# Side-chain replacements in a minibinder against hypoxia-inducible factor-proline dioxygenase

The target is hypoxia-inducible factor-proline dioxygenase from Neoptera.

Target sequence: MVACYPGHGSHYVKHVDNPNRDGRCITAIYYLNLDWDIQKNGGLLRIFPEGWRDQVADIEPLFDRILFFWSDRRNPHEVQPAFKTRYAITLWYFDAAEREEACNRYRESTCSLCSSNLHAKTQSNYRCLNTS

Starting binder sequence: GYFKNNGGMPSIPSKKDPQKLVEAGVSAADVRALVEKLAALRTLFLEKLKKHGEDGPFSKEDEAELMAQMKKVEAALAKVFEQLAANQ

Backbone model:
Amino acid sequence: MVACYPGHGSHYVKHVDNPNRDGRCITAIYYLNLDWDIQKNGGLLRIFPEGWRDQVADIEPLFDRILFFWSDRRNPHEVQPAFKTRYAITLWYFDAAEREEACNRYRESTCSLCSSNLHAKTQSNYRCLNTS
Amino acid sequence: GYFKNNGGMPSIPSKKDPQKLVEAGVSAADVRALVEKLAALRTLFLEKLKKHGEDGPFSKEDEAELMAQMKKVEAALAKVFEQLAANQ
């Protein structure tokens, strides 16, 4: 997904990408914003790493920056208001064991998403670090 | 391990991290392929941005083309991550 944040204070509230063990283990974000001035344009990615108490990690969405972080509750994060159009490309990598568990829960609830995942590459072929 | 920055994962800037990936045991060929795929994505994005000429989301066609190139980056990254996990 190519995310576009129009200038005018567009933001995302603090959240966790995978709070409920849906299988996502790594969030990768590629930033493509030319000439980004954080003081004028805003748009920081602020990460609140688990265990850091009052410390945060502020990531400027700079051109040609790729960022990786654990997708689970270890990395709650937000996008601060942006006042210039902000582009990012996001993808997720899955843990095969956790993804299989999530698909089993969905099959028990008759969820169509679990059915579509059974037709994809095997969970061992999802891009997951913990199963290799 | 290698993924212990900013909540357990390091940032991998395209300019700085290739040497660190090789030092961490990723094959030079796979690092080179990742760098090449990222450079192709960057070039494609810049071409689309120049033609776009305005703020706001790209067209569906341009997004699809960018996402197709991002899938190539995704495949190259998977090889890198597999090797890093094997070294943990």

All structures and outcomes here are computed predictions, not laboratory measurements.

## Trial 1: S11E

Binder S11, in strand 1, grazes target I66, L67 and F68. With glutamate, predicted binding is about the same, so the starting design remains the running best. The pose shifts and E11 finds no lasting partner, suggesting that serine's light contacts contribute little.

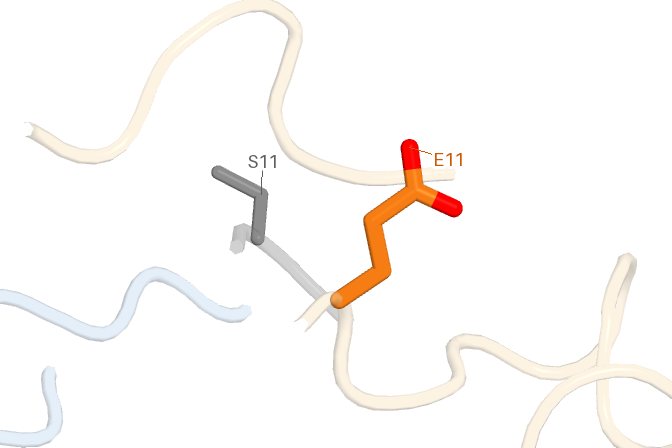
S11E, with the old binder overlaid on the new pose, the old side chain gray and the new orange; target residues, blue elsewhere, are too distant to draw. Only one of the repeated predictions is pictured each time, with dashes for its possible hydrogen bonds; the text goes by what most predictions agree on, which may be fewer bonds.

## Trial 2: I12L

Binder I12, in strand 1, rests against target F68. Leucine leaves predicted binding essentially unchanged and is not kept. It still meets F68 in a shifted pose, so either aliphatic shape appears to serve.

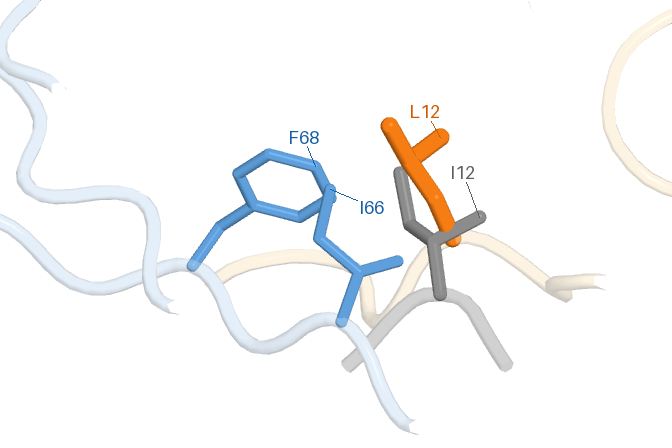
I12L beside target I66 and F68.

## Trial 3: A78R

In binder helix 4, A78 brushes target Y93. The replacement is predicted neither to stabilize nor to destabilize the complex, and is dropped. The pose moves, but arginine also only skims Y93, apparently gaining little from its length.

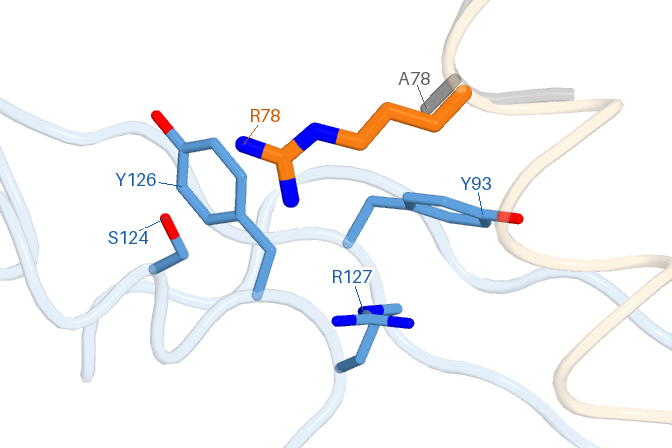
A78R with target Y93, S124, Y126 and R127.

## Trial 4: L77I and A78Y

Binder L77, in helix 4, contacts target F68, while A78 grazes target Y93. Predicted binding holds level, and neither replacement is kept. In a shifted pose, I77 meets target I66 and F68, and Y78 lies against Y93, so added contacts need not bring a benefit.

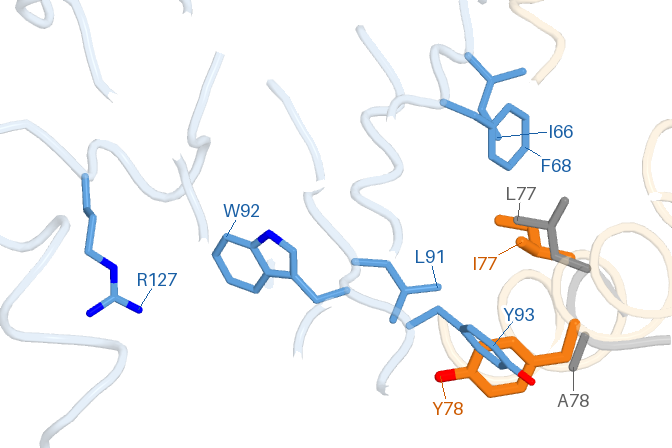
L77I and A78Y near target I66, F68 and Y93.

## Trial 5: L66M

Binder L66, in helix 4, makes marginal contact with target V2. Methionine makes little difference to predicted binding, so leucine stays. The pose changes and M66 has no persistent partner, consistent with a peripheral position.

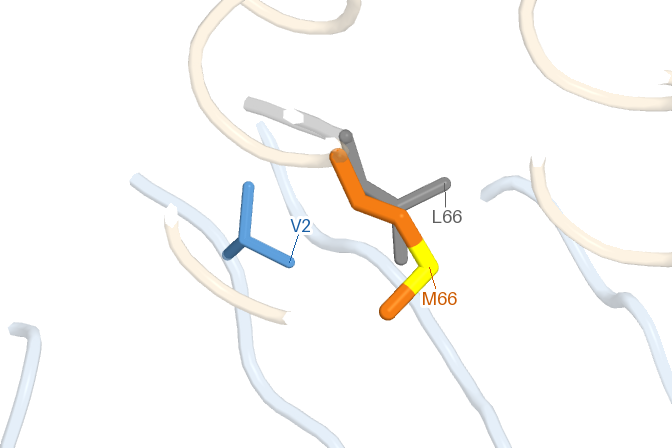
L66M near target V2.

## Trial 6: P10L

Binder P10, in strand 1, just reaches target F68. Predicted binding is stronger with leucine, and this variant becomes the running best.

L10 settles against F68 as the pose shifts. Binder A78 gains contact with target Y93, while binder M9 leaves target I26 and W70, and binder I12 leaves F68. Leucine offers more hydrophobic surface and, unlike proline, a backbone NH, which probably suits pairing with the target strand.

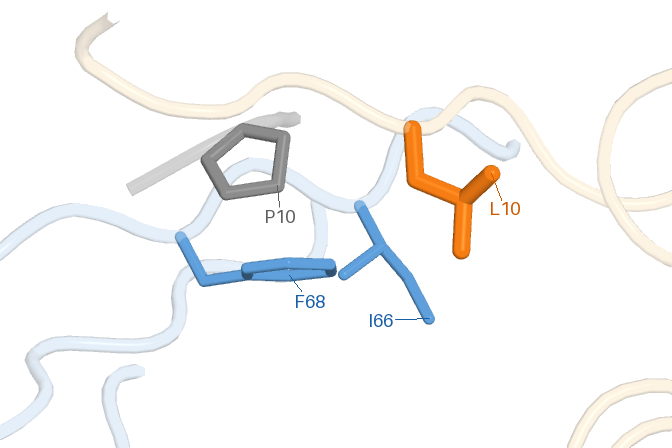
P10L with target I66 and F68, the old binder overlaid on the new pose.

## Trial 7: E74T and L77W

In binder helix 4, E74 contacts target L91 and Y93 and makes a backbone hydrogen bond to Y93, which binder L77 also touches. Together the replacements are predicted to destabilize the complex greatly, and both are discarded.

T74 retains the packing without the hydrogen bond. W77 meets target F68 and Y93, both of which binder F81 loses. The bulky indole may crowd out F81, though the two effects cannot be separated.

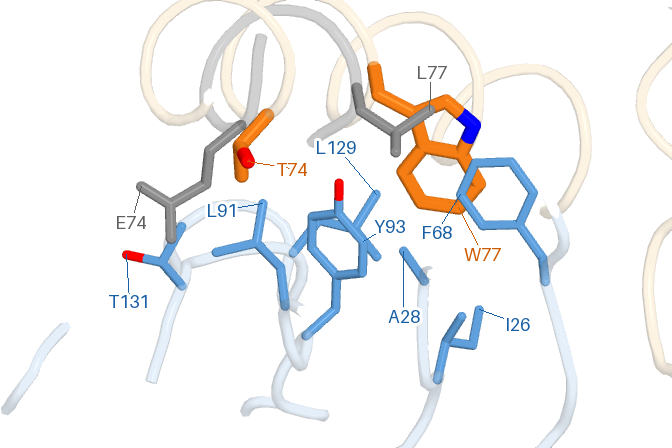
E74T and L77W among target I26, A28, F68, L91 and Y93.

## Trial 8: D55G

Binder loop residue D55 touches and hydrogen-bonds to target T85. Predicted binding is similar with glycine, and the running best stands. G55 makes a backbone hydrogen bond to target Y87, which may offset the loss.

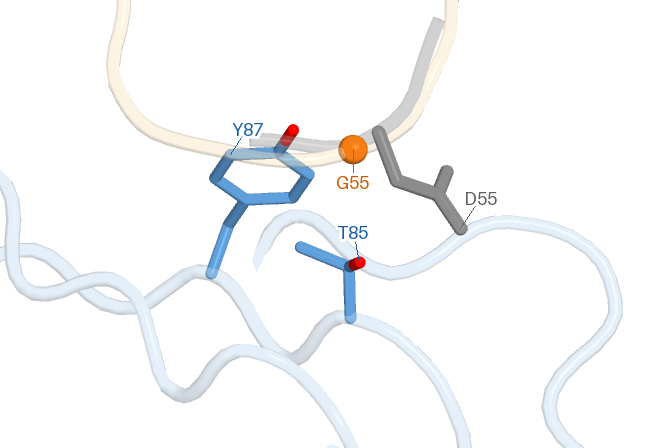
D55G with target T85 and Y87.

## Trial 9: F81M

Binder F81, in helix 4, sits among target I26, A28, F68, Y93 and L129. Methionine makes predicted binding weaker, so F81 stays. M81 keeps all these partners but L129. Binder L77 gains F68, while binder E74 and A78 lose their packing against Y93. Thinner coverage of that tyrosine may contribute to the decline.

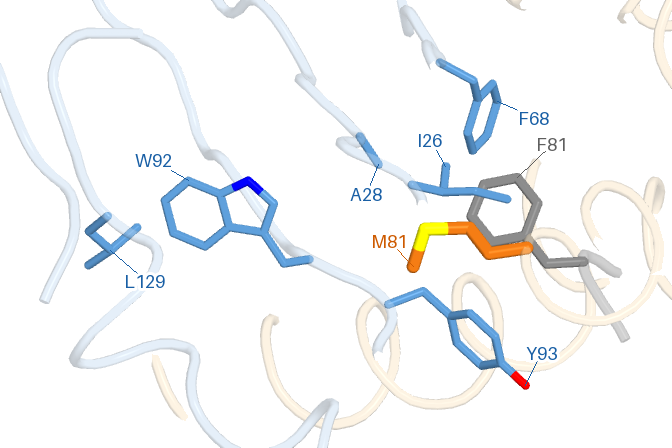
F81M among target I26, A28, F68, Y93 and L129.

## Trial 10: L38Y and A78Y

Binder L38, in helix 3, lies against target Y30 and I66, and A78 now contacts target Y93 and R127. With both tyrosines, predicted binding is far weaker, and the pair is rejected.

The binder cannot be placed reliably, leaving its contacts unknown. A78Y is tolerated in trial 4, which casts suspicion on crowding at position 38, but that trial has a different background and pose.

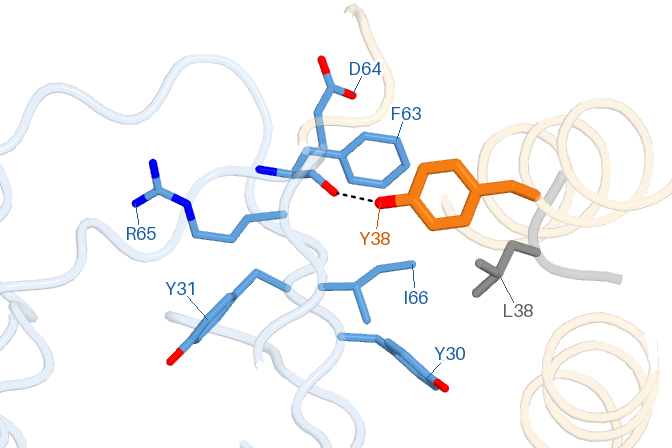
L38Y with target Y30, F63, D64 and I66.

## Trial 11: P13D and F81M

Binder P13, in strand 1, leans on target D64, while F81 occupies the hydrophobic patch around target F68 and Y93. The pair is predicted to stabilize the complex, and both replacements join the running best.

D13 forms a salt bridge with target R65, and M81 has the same partners as in trial 9. Binder K15 gains a backbone hydrogen bond to D64, and binder L21 and L77 reach F68. The binder loses L10's packing against F68, F58's against target Y87, and E74's backbone bond to Y93. Since F81M alone weakens predicted binding on this background, the benefit probably comes from P13D and its charge pairing, alone or in concert with methionine.

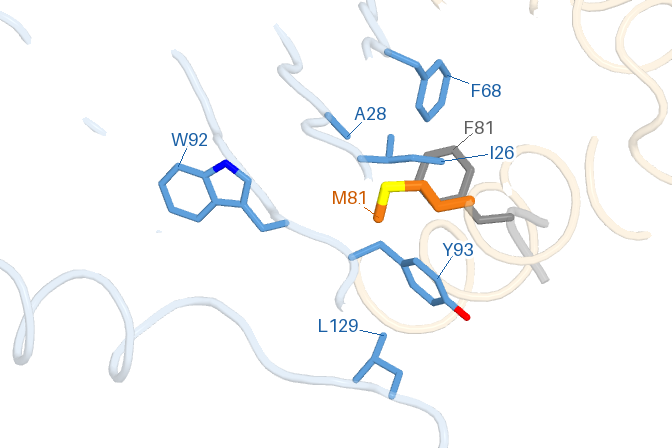
F81M with target I26, A28, F68, Y93 and L129.

## Trial 12: F3I

Binder F3, in helix 1, spans target F68, F69 and W70. Predicted binding is much weaker with isoleucine, so F3 is retained. I3 reaches only W70, binder L21 and V80 lose F68, and the binder's D13 salt bridge disappears. The broad aromatic ring may support neighbouring contacts in a way a small branched side chain cannot.

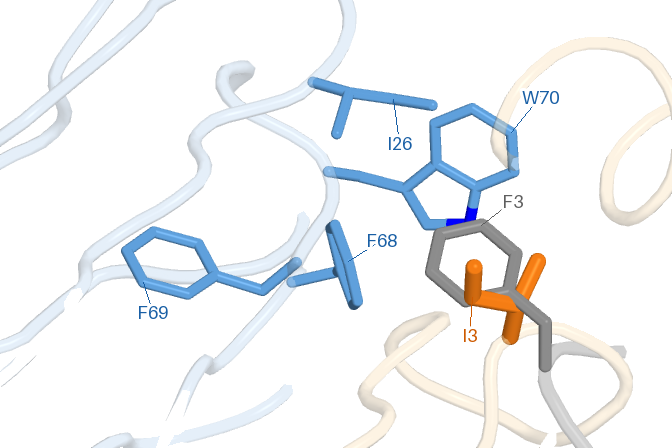
F3I beside target I26, F68, F69 and W70.

## Trial 13: M9L and S11F

In binder strand 1, M9 nestles against target I47, W52, A57 and F69, while S11 skims target I59, R65, I66 and L67. Predicted binding hardly moves, and neither replacement is adopted. L9 makes only glancing contacts, whereas F11 lies against I59, R65 and L67, so a loss and a gain may cancel.

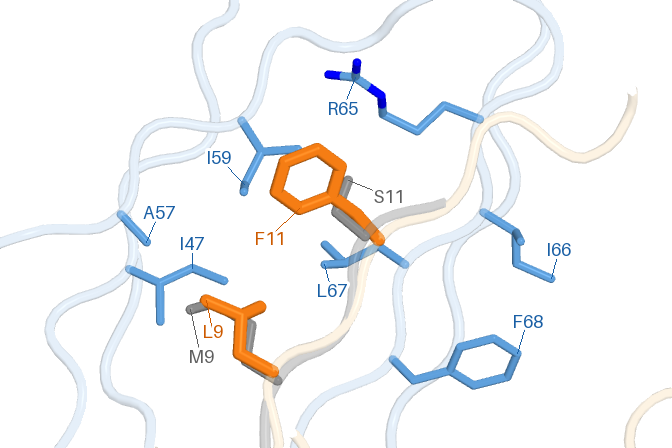
M9L and S11F with target I47, A57, I59, R65 and L67.

## Trial 14: S14N

Binder loop residue S14 hydrogen-bonds to target D64 through both backbone and side chain. Asparagine gives comparable predicted binding and is not kept. It preserves these bonds and adds one to the D64 backbone, but binder K15 loses its own bond to D64, possibly an even trade.

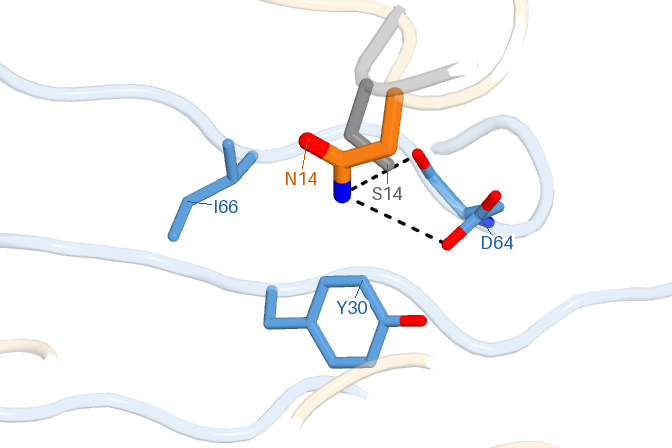
S14N near target Y30, D64 and I66.

## Trial 15: L84Y

Binder L84, in helix 4, contacts target F68. Tyrosine is predicted to destabilize the complex severely and is discarded. Y84 has no stable partner, and binder L21 and V80 also lose F68, although binder L10 and I12 gain it. The larger, more polar ring probably fits this hydrophobic cluster poorly.

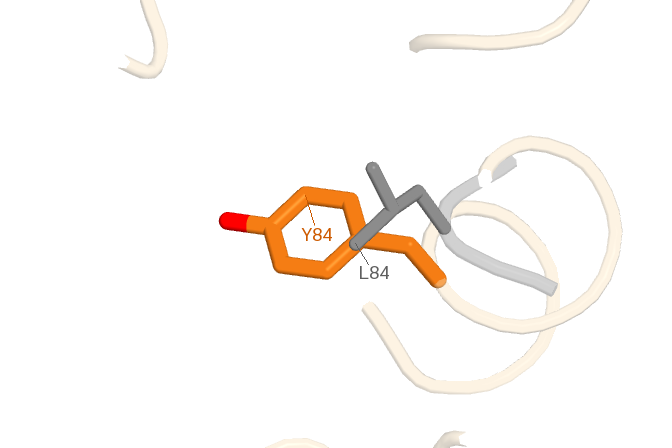
L84Y, with the old binder overlaid on the new pose and no target residue near enough to draw.

## Trial 16: S14V

Binder S14, with its backbone and side-chain hydrogen bonds to target D64, now becomes valine. Predicted binding is stronger, and V14 enters the running best.

Valine keeps the backbone pairing and fits against target D64 and I66. Farther away, binder M70 reaches target Y126, and binder E74 touches and hydrogen-bonds to target T122. Given the neutral result with asparagine, nonpolar packing seems more useful here than additional hydrogen bonding.

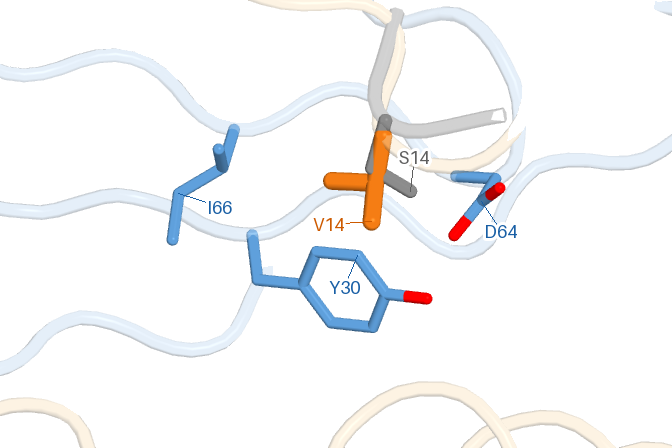
S14V beside target Y30, D64 and I66.

## Trial 17: R42K and G56W

Binder R42, in helix 3, contacts target F63 and forms a salt bridge with target D64, while binder loop residue G56 has no regular partner. Predicted binding stays much the same, and neither replacement is kept. K42 preserves arginine's interactions, probably through its shared positive charge. W56 reaches target C4, Y87 and C128, and the contacts do not explain the lack of benefit.

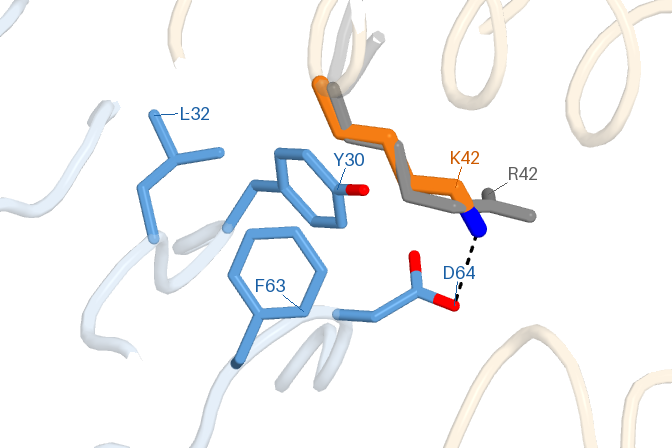
R42K with target Y30, L32, F63 and D64.

## Trial 18: D55G

In the running best, binder D55 still hydrogen-bonds to target T85. Glycine again has little effect on predicted binding and is not adopted. Its backbone bond to target Y87 reappears, suggesting that either loop contact suffices.

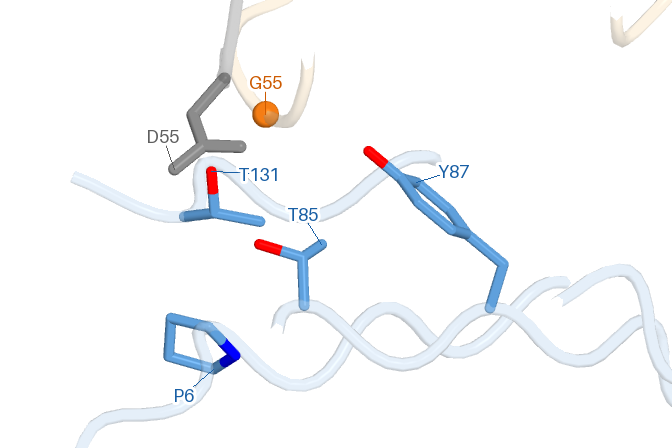
D55G near target P6, T85, Y87 and T131.

## Trial 19: G8F

Binder loop residue G8 pairs with the backbone of target W70. Predicted binding is roughly equal with phenylalanine, so glycine stays. F8 keeps the hydrogen bond and covers target F68, F69 and W70, but binder F3 loses those same partners. One ring apparently substitutes for the other.

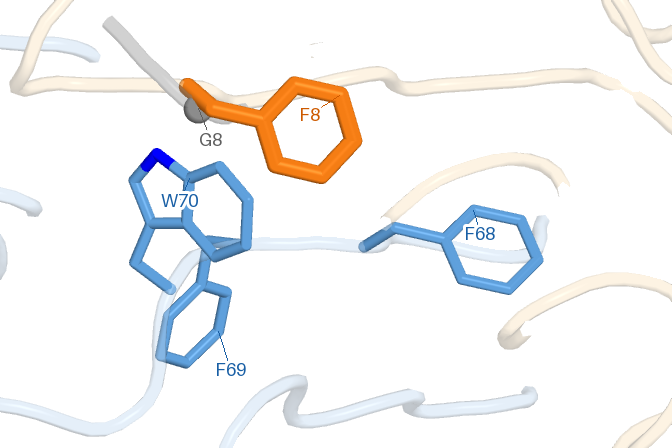
G8F with target F68, F69 and W70.

## P10L, P13D, S14V and F81M together

The overall best design comes from trial 16 and carries these four replacements. Its predicted binding is far stronger than the starting design's, and its interface is modelled with confidence.

Final binder sequence: GYFKNNGGMLSIDVKKDPQKLVEAGVSAADVRALVEKLAALRTLFLEKLKKHGEDGPFSKEDEAELMAQMKKVEAALAKVMEQLAANQ

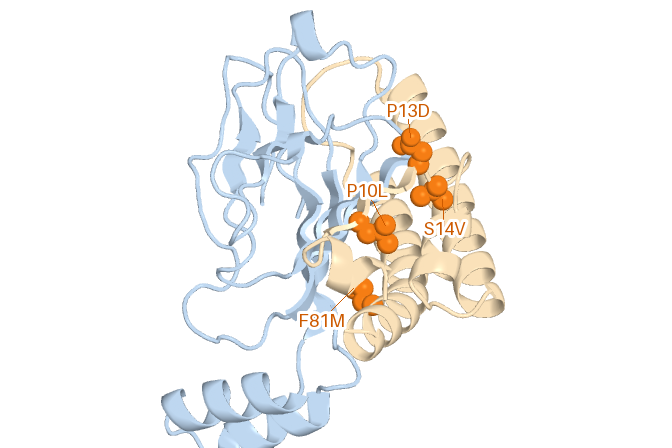
The final complex, with the target pale blue, the binder pale orange and side chains that differ from the start as orange spheres.

## What the target wants from a binder

The predictions favor a binder strand and flanking loops whose backbone at positions 8, 10, 12 and 14 pairs with target W70, F68, I66 and D64. Along it, they prefer leucine to proline at 10, aspartate at 13 facing target R65, and valine at 14.

Around target F68, they favor an aromatic ring at binder position 3 and leucine at 84, alongside binder L21, L77 and V80. Methionine at 81 is favored only in company with D13. Binder L38, L41, F45, L46 and L49 cover target Y30, L32, F63, Y87 and I89, while a positive side chain at binder 42 meets target D64.

The replacements to avoid are F3I, L84Y and the pairs E74T with L77W and L38Y with A78Y. Extra aromatic bulk brings no predicted gain in any variant tried, and often comes at the expense of existing contacts.